# An antibody Fv against an HPr family phosphocarrier protein

The target is an HPr family phosphocarrier protein from Thermoprotei: MTVEASFKILNRLGLHARPAALFVKTCRKFKSKIVIFKGDRMADAKNILQVLALDVNQGDEIKVVIEGEDEKEAYMEIENLIKKVLPEVDRG

The starting Fv, numbered sequentially along each chain, is: VH: QVQLVQSGAEVKKPGASVKVSCKASGYTSTNLILGWFRQAPGQGLEWIGDIAPSFGLTNYNEIFKGKATMTADTSTNTAYMELSSLRSEDTAVYYCSRMNSRYYPDYWGQGTLVTVSS VL: DIQMTQRPDSLSASVGDRVTMSCKSSQSLSLKRYGINLLTWYQQKPGQPPKLLIYWASKLESGVPDRFSGSGSGTDFTFTISSLQPEDIATYYCQNDYDSPYTFGQGTKVEIK

Computed backbone of the complex, before any changes:
């Protein structure tokens, strides 16, 4: 079973600095394998160096792919993080 | 084109430390990520860790935490890896590499032989 | 940790031969929905650093000759040289890119008869 969804990044710093750290920390809570795509580039969402190298900026679209036993729980928390938490804590 | 030039071979006694350097040139990205690997004589490769110098961030293989310390000097575009409390099984060629945008090592330094012997 | 096992440890073949070697992982390296397997193949010639050949188990890195190929999924992977050339004498390594630590197989050494 696999969950995938696309998100437009709304917060000012995208997935850099503290937003990136919070995103990675959130993903590390789950046992599922979590990867993100920006176009044809991919990052393991639990690896901060890979996430930073993906160079995700405000306004970019990413695809999040989640595979594992807790994939639904991971999706719900990642969706909340991207759509609500990051825009609130990292306002542009 | 990216070039990675490593420091020269070292001979050390057990218990000593060594610091290997890796100077990067010929790149235009501020998001440089360098990987460190080692290869014992006649053996396979081991991933030690990665460093993003511009951010001061590192990611270590757990078995190398406490053994290896990765640092960087962005003003000279030079990364360093220090190995502490050397033992004979730390004898290896140590490589740095550039991690590309897919996070794969596509350019490698020439390697640095570290020999630990009595 | 994910264990990577390569077979055979070494092989000898003639120029022009088809050469095949295997890599097995102790856990699946697959992103099943995407058909992506997070496994990388490297070539290492004597006295040289490794060279990246194949990523995602089957994707050829830019500039790598198309006589090199990779296949397989899940835990079972194969690397093939369709027509062995003298310059292909090397040790070939697979690497797990699925989870840290990013472990390598022990290598398969290819020699010319």
């Amino acid at each position: 079973m696999t969950v995938e969804a696309s998100f437009k990044i709304l917060n000012r710093l995208g997935l850099h600095a503290r937003p990136a750290a919070l995103f990675v920390k959130t993903c590390r809570k789950f046992k599922s394998k979590i990867v993100i795509f920006k176009g044809d580039r991919m990052a393991d969402a639990k690896n901060i160096l890979q996430v930073l190298a993906l160079d995700v900026n405000q306004g970019d679209e990413i695809k999040v792919v989640i595979e594992g036993e807790d994939e639904k729980e991971a999706y719900m928390e990642i969706e909340n993080l991207i759509k609500k938490v990051l825009p609130e804590v990292d306002r542009g | 084109q990216v070039q990675l030039v490593q420091s020269g071979a070292e001979v050390k006694k057990p218990g000593a430390s060594v610091k290997v350097s890796c100077k990067a040139s010929g790149y235009t990205s501020t998001n440089l990520i360098l990987g460190w690997f080692r290869q014992a004589p006649g053996q396979g490769l081991e991933w030690i860790g990665d460093i993003a110098p511009s951010f001061g961030l590192t990611n270590y293989n757990e078995i190398f935490k406490g053994k290896a310390t990765m640092t960087a000097d962005t003003s000279t575009n030079t990364a360093y890896m220090e190995l502490s409390s050397l033992r004979s099984e730390d004898t290896a060629v140590y490589y740095c590499s550039r991690m590309n945008s897919r996070y794969y090592p596509d350019y490698w330094g020439q390697g640095t032989l570290v020999t630990v012997s009595s | 940790d994910i264990q990577m096992t390569q077979r055979p440890d070494s092989l000898s073949a003639s120029v022009g031969d088809r050469v095949t070697m295997s890599c097995k992982s102790s856990q699946s390296l697959s992103l099943k929905r995407y058909g992506i397997n997070l496994l990388t193949w490297y070539q290492q010639k004597p006295g040289q650093p490794p060279k990246l050949l194949i990523y995602w188990a089957s994707k050829l890195e830019s500039g790598v000759p198309d006589r090199f190929s990779g296949s397989g999924s899940g835990t079972d992977f194969t690397f093939t040289i369709s027509s062995l050339q003298p310059e292909d004498i090397a040790t070939y390594y697979c690497q797990n890119d699925y989870d840290s630590p990013y472990t390598f197989g022990q290598g398969t050494k290819v020699e010319i008869k």

All structures and binding effects described here are computed predictions, not measurements.

## The strand surface and the Asp40 loop

The first design swaps light-chain Lys32 to Tyr, Ile36 to Trp and Tyr102 to His. The original residues respectively graze target Glu67, rest on Phe37, and hydrogen-bond to Asn47 and Gln50. The prediction: a worse binder. No reliable bound arrangement emerges, so no single swap can be blamed, and the starting Fv remains the reference.

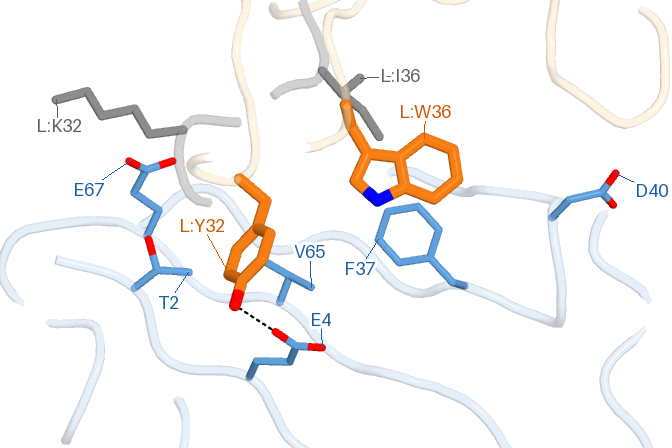
Light-chain Lys32 to Tyr and Ile36 to Trp near target Phe37 and Glu67, with old side chains gray, new ones orange and target residues blue. The close-ups each come from a single predicted structure, whose polar contacts are dashed; the discussion ignores those that don't recur across predictions.

Heavy-chain Arg102, which forms a salt bridge with target Asp40, is swapped to Asp. The predicted grip is thereby loosened. The complex cannot be modelled with confidence, plausibly because one carboxylate would now repel another.

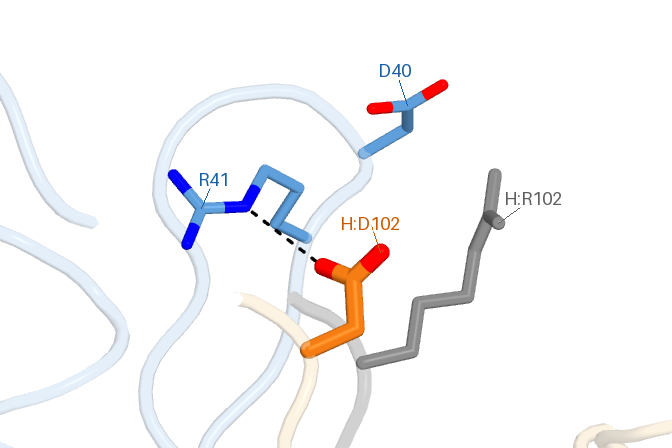
Heavy-chain Arg102 to Asp beside target Asp40 and Arg41.

## The Leu49 helix and its surroundings

Heavy-chain Ala52 only just reaches target Leu49. If it is swapped to Leu, binding is expected to be far better. The longer side chain settles against Leu49, probably burying hydrophobic surface that alanine leaves open. Heavy-chain Asn31 now meets target Ala53, and heavy-chain Ser101 lies against target Arg41 and forms a backbone hydrogen bond with Met42, although some light-chain contacts lapse. This design becomes the reference.

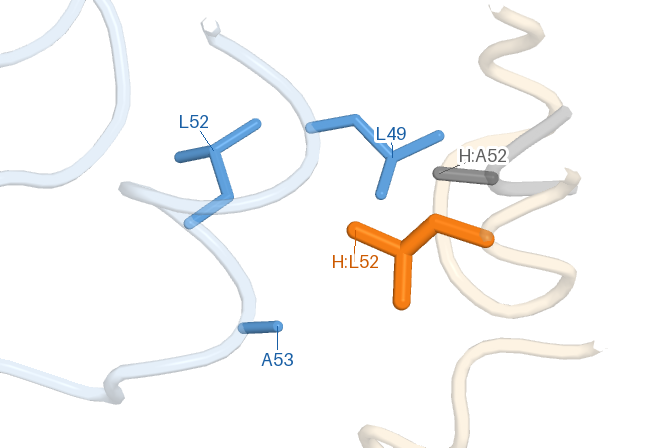
Heavy-chain Ala52 to Leu beside target Leu49, Leu52 and Ala53.

Heavy-chain Asn31, resting on target Ala53, is swapped to Gly. In this variant, predicted recognition is intact. Glycine keeps only a glancing contact, suggesting that the asparagine contributes little. The reference stands.

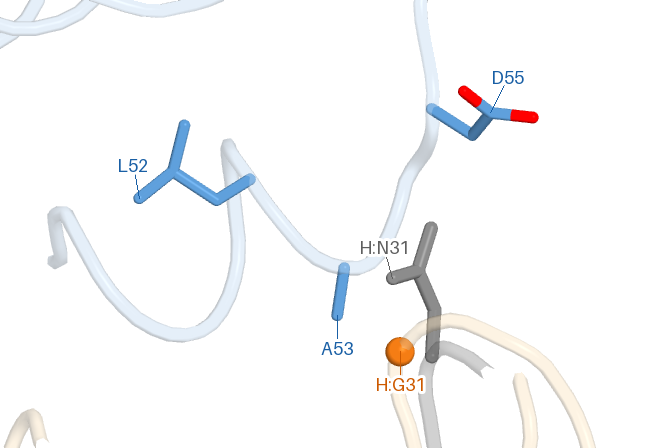
Heavy-chain Asn31 to Gly near target Leu52, Ala53 and Asp55.

The next swap is heavy-chain Phe55 to Gly, removing a ring that lies against target Leu52. The computed hold is neither tighter nor looser. Glycine makes no lasting contact, while heavy-chain Ile33 picks up target Gln50. The ring appears dispensable, but stays in the reference.

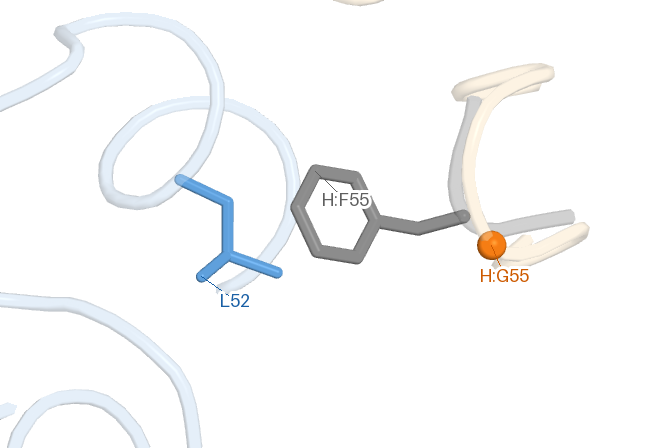
Heavy-chain Phe55 to Gly beside target Leu52.

One design combines heavy-chain Arg102 to Asn with light-chain Trp56 to Val and Asp99 to Ile. The arginine engages the side chain and backbone of target Asp40, the tryptophan covers target Phe37, and the aspartate pairs with target Lys33 while lying near Asp44. The prediction: a far worse binder, with no dependable placement on the target. Losing charge pairs and aromatic packing together may be too costly, though their shares cannot be separated.

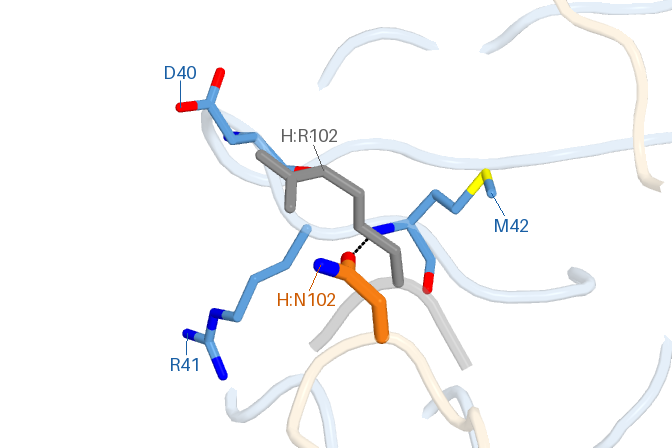
Heavy-chain Arg102 to Asn near target Asp40, Arg41 and Met42.

The binder is altered by heavy-chain Asp50 to Ile and Leu52 to Ile, where the aspartate brushes target Leu49 and the leucine presses against it. Its predicted grip is greatly loosened, and no trustworthy complex results. Isoleucine branches close to the backbone and may fit poorly here despite being hydrophobic, but either swap could be responsible.

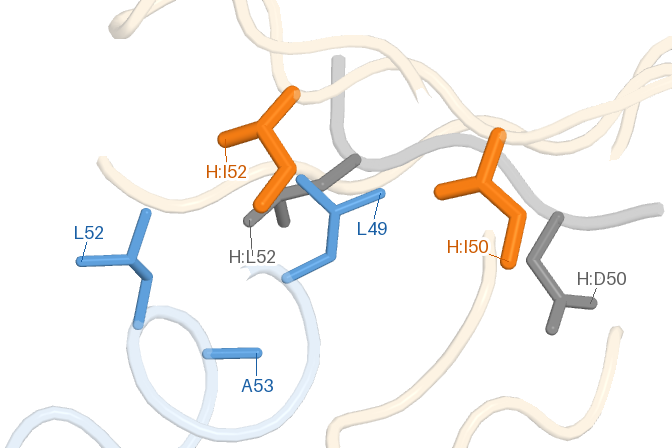
Heavy-chain Asp50 to Ile and Leu52 to Ile near target Leu49, Leu52 and Ala53.

## The strands facing the light-chain loops

Light-chain Arg33 touches target Val3 and pairs with Glu71, while light-chain Tyr98 holds target Lys33 through packing and a backbone hydrogen bond. If Arg33 is swapped to Ala and Tyr98 to Trp, binding is expected to be better. The alanine sits on target Thr2, the tryptophan preserves the Lys33 contacts, and light-chain Leu31 gains target Val65. Closer packing may outweigh the lost salt bridge, though neither swap is tested alone. Both enter the reference.

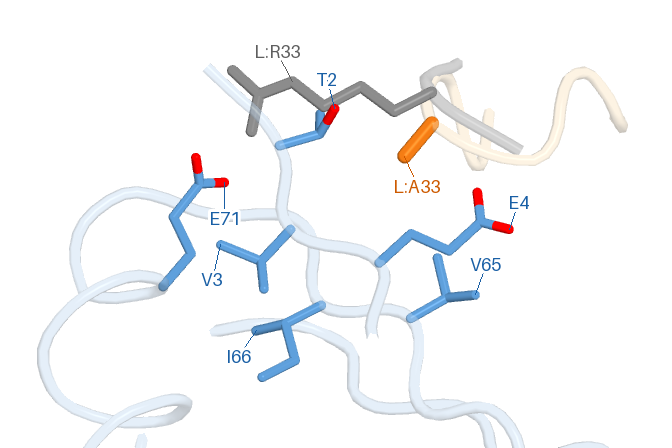
Light-chain Arg33 to Ala near target Thr2, Val3 and Glu71.

Heavy-chain Asn59, which skims target Asn47 and Leu49, becomes Gln, and light-chain Leu31, which lies on target Val35 and Val65, becomes Asn. In this variant, predicted recognition is far poorer, and the binding geometry is uncertain. A polar amide probably suits the valines badly, but the longer glutamine could also contribute.

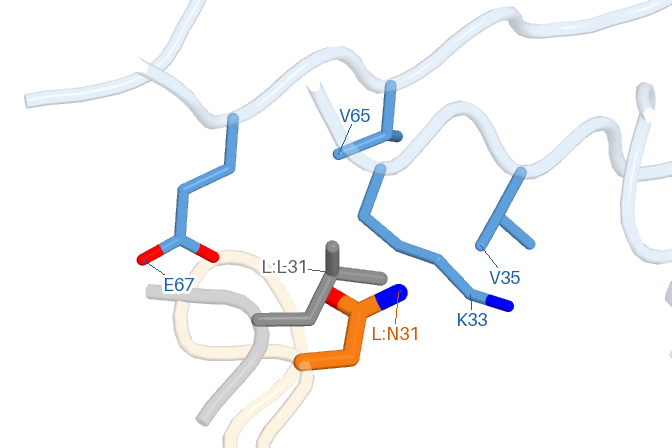
Light-chain Leu31 to Asn near target Val35, Val65 and Glu67.

The next swaps are heavy-chain Thr30 to Lys and Tyr103 to Leu, with light-chain Tyr34 to Arg. Thr30 has no stable target contact, Tyr103 rests on target Gln50, and Tyr34 spans target Phe37, Lys63 and Val65. The computed hold is tighter, and all three are carried forward.

Heavy-chain Leu103 reaches target Met42 and Ala43 as well as Gln50, while heavy-chain Lys30 stays unengaged. Light-chain Arg34 keeps target Phe37 and forms a salt bridge with Glu4, despite the like charge of nearby Lys63. The broader packing or the new charge pair may explain the gain, which comes even as light-chain Asp99 loses its bridge to target Lys33.

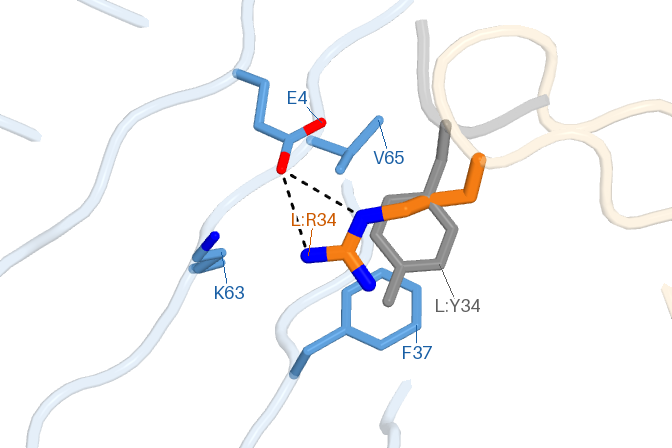
Light-chain Tyr34 to Arg among target Glu4, Phe37, Lys63 and Val65.

## Around Met42

Light-chain Leu31, now covering target Val35, Phe37, Val65 and Glu67, is swapped to Val, and light-chain Leu38, at the fringe of target Met42, to Ile. The prediction: a far worse binder. The isoleucine gains packing against Met42, but the valine retains only Phe37. The shorter reach at position 31 is the likelier cause, though it is not isolated.

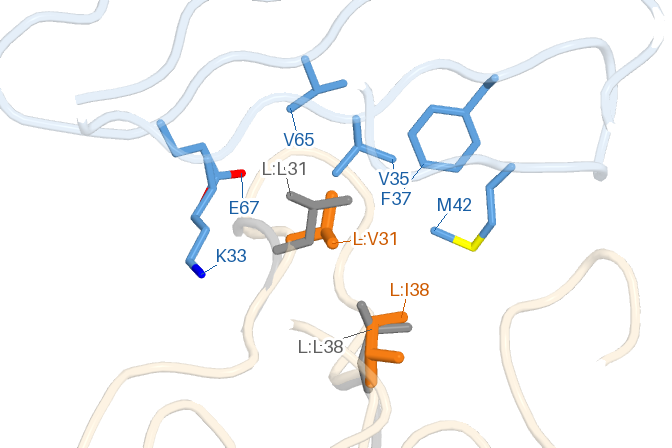
Light-chain Leu31 to Val and Leu38 to Ile near target Val35, Phe37, Met42 and Val65.

The binder is altered by heavy-chain Leu103 to Met, at the contact with target Met42, Ala43 and Gln50, and by light-chain Leu31 to Ala, on the target's Val35 patch. Its predicted grip is greatly loosened. No credible bound structure is available to inspect, but alanine is probably too small to cover that patch. The methionine's own effect is unknown.

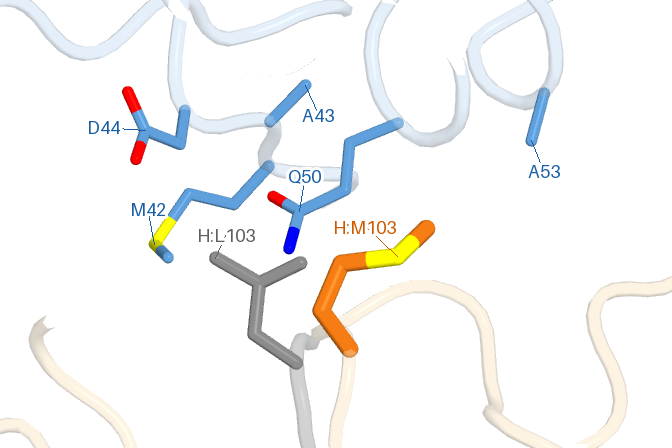
Heavy-chain Leu103 to Met near target Met42, Ala43 and Gln50.

Heavy-chain Pro105 makes no persistent target contact, and light-chain Leu38 only grazes target Met42. If both are swapped to Phe, binding is expected to be better. Light-chain Phe38 lies against Met42, a generally favorable pairing of aromatic ring and thioether. Heavy-chain Phe105 remains off the target, although it could help indirectly by shaping its loop. Both swaps join the reference.

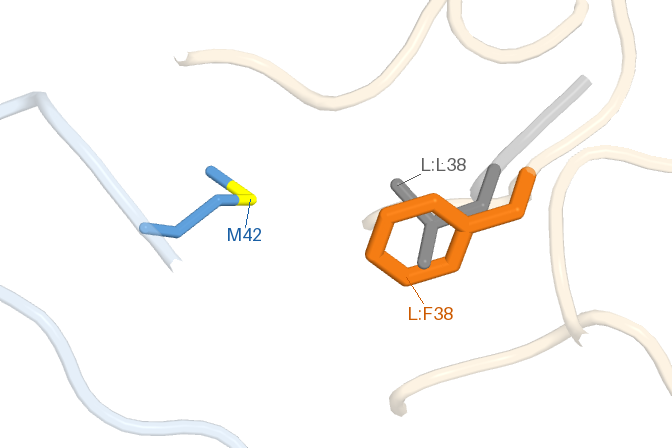
Light-chain Leu38 to Phe beside target Met42.

## The third heavy-chain loop and other contacts

Heavy-chain Phe55, on target Leu52, becomes Lys, and heavy-chain Ser101, which touches target Arg41 and bonds backbone to backbone with Met42, becomes Gln. In this variant, predicted recognition is about the same. The glutamine keeps those contacts and adds hydrogen bonds to target Arg41 and the Ala53 backbone. However, the lysine scarcely reaches target Leu52, and heavy-chain Arg102 loses its salt bridge. Gains and losses may cancel, and neither swap is kept.

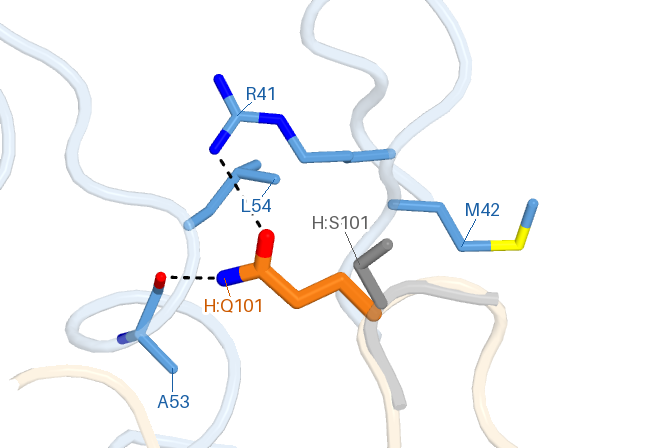
Heavy-chain Ser101 to Gln near target Arg41, Met42 and Ala53.

The same heavy-chain Ser101 is next swapped to Thr, along with light-chain Arg34 to Thr, replacing a residue that pairs with target Glu4 and covers Phe37 and Val65. The computed hold is essentially unchanged. Heavy-chain Thr101 reproduces the serine's contacts, while light-chain Thr34 keeps only target Phe37. New packing of light-chain Ala33 on target Glu4, and of light-chain Ile36 on target Met42, may compensate. The reference is retained.

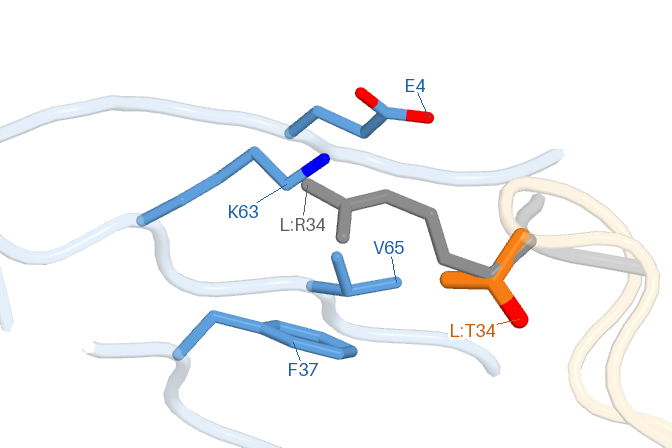
Light-chain Arg34 to Thr near target Glu4, Phe37 and Val65.

Heavy-chain Thr58, which brushes target Leu49, is swapped to Ala, and heavy-chain Met99, which rests on target Gln50, to Leu. The prediction: no appreciable change in binding. Each replacement makes the same contact as before, which probably explains the result, and neither is adopted.

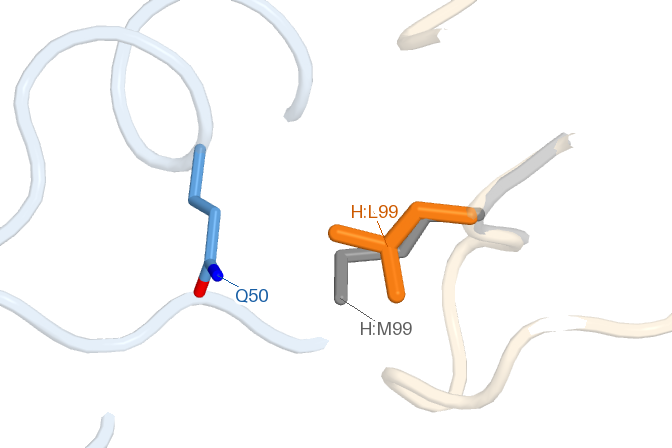
Heavy-chain Met99 to Leu beside target Gln50.

## The interface as a whole

The best design carries heavy-chain Lys30, Leu52, Leu103 and Phe105 with light-chain Ala33, Arg34, Phe38 and Trp98. Its interface is confidently modelled, and it is predicted to bind far better than the starting Fv.

Its sequence is: VH: QVQLVQSGAEVKKPGASVKVSCKASGYTSKNLILGWFRQAPGQGLEWIGDILPSFGLTNYNEIFKGKATMTADTSTNTAYMELSSLRSEDTAVYYCSRMNSRLYFDYWGQGTLVTVSS VL: DIQMTQRPDSLSASVGDRVTMSCKSSQSLSLKARGINFLTWYQQKPGQPPKLLIYWASKLESGVPDRFSGSGSGTDFTFTISSLQPEDIATYYCQNDWDSPYTFGQGTKVEIK

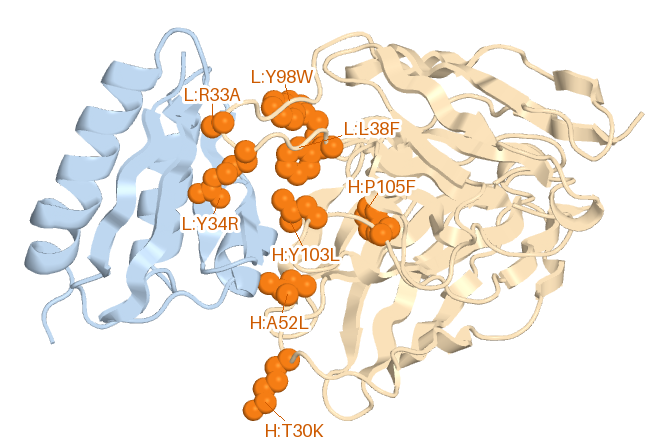
The final complex, with the target pale blue, the binder pale orange and side chains that differ from the start as orange spheres.

The predictions favor well-fitted hydrophobic side chains at three sites. Heavy-chain Leu52 covers the target's Leu49 helix and is the only gain traced to a single swap. Light-chain Leu31 spans the target strands at Val35, Phe37 and Val65. Heavy-chain Leu103 and light-chain Phe38 both meet target Met42, although each arrives alongside other swaps.

Around these sites, the predictions favor keeping the backbone hydrogen bond from heavy-chain position 101 to target Met42, which Ser, Thr and Gln all support, and Arg at heavy-chain position 102 near target Asp40. Individual salt bridges appear negotiable, and heavy-chain positions 31 and 55 each tolerate even glycine. The predictions disfavor an acid facing target Asp40 and, on the evidence of combined swaps, a smaller or polar residue at light-chain position 31 or paired isoleucines at heavy-chain positions 50 and 52.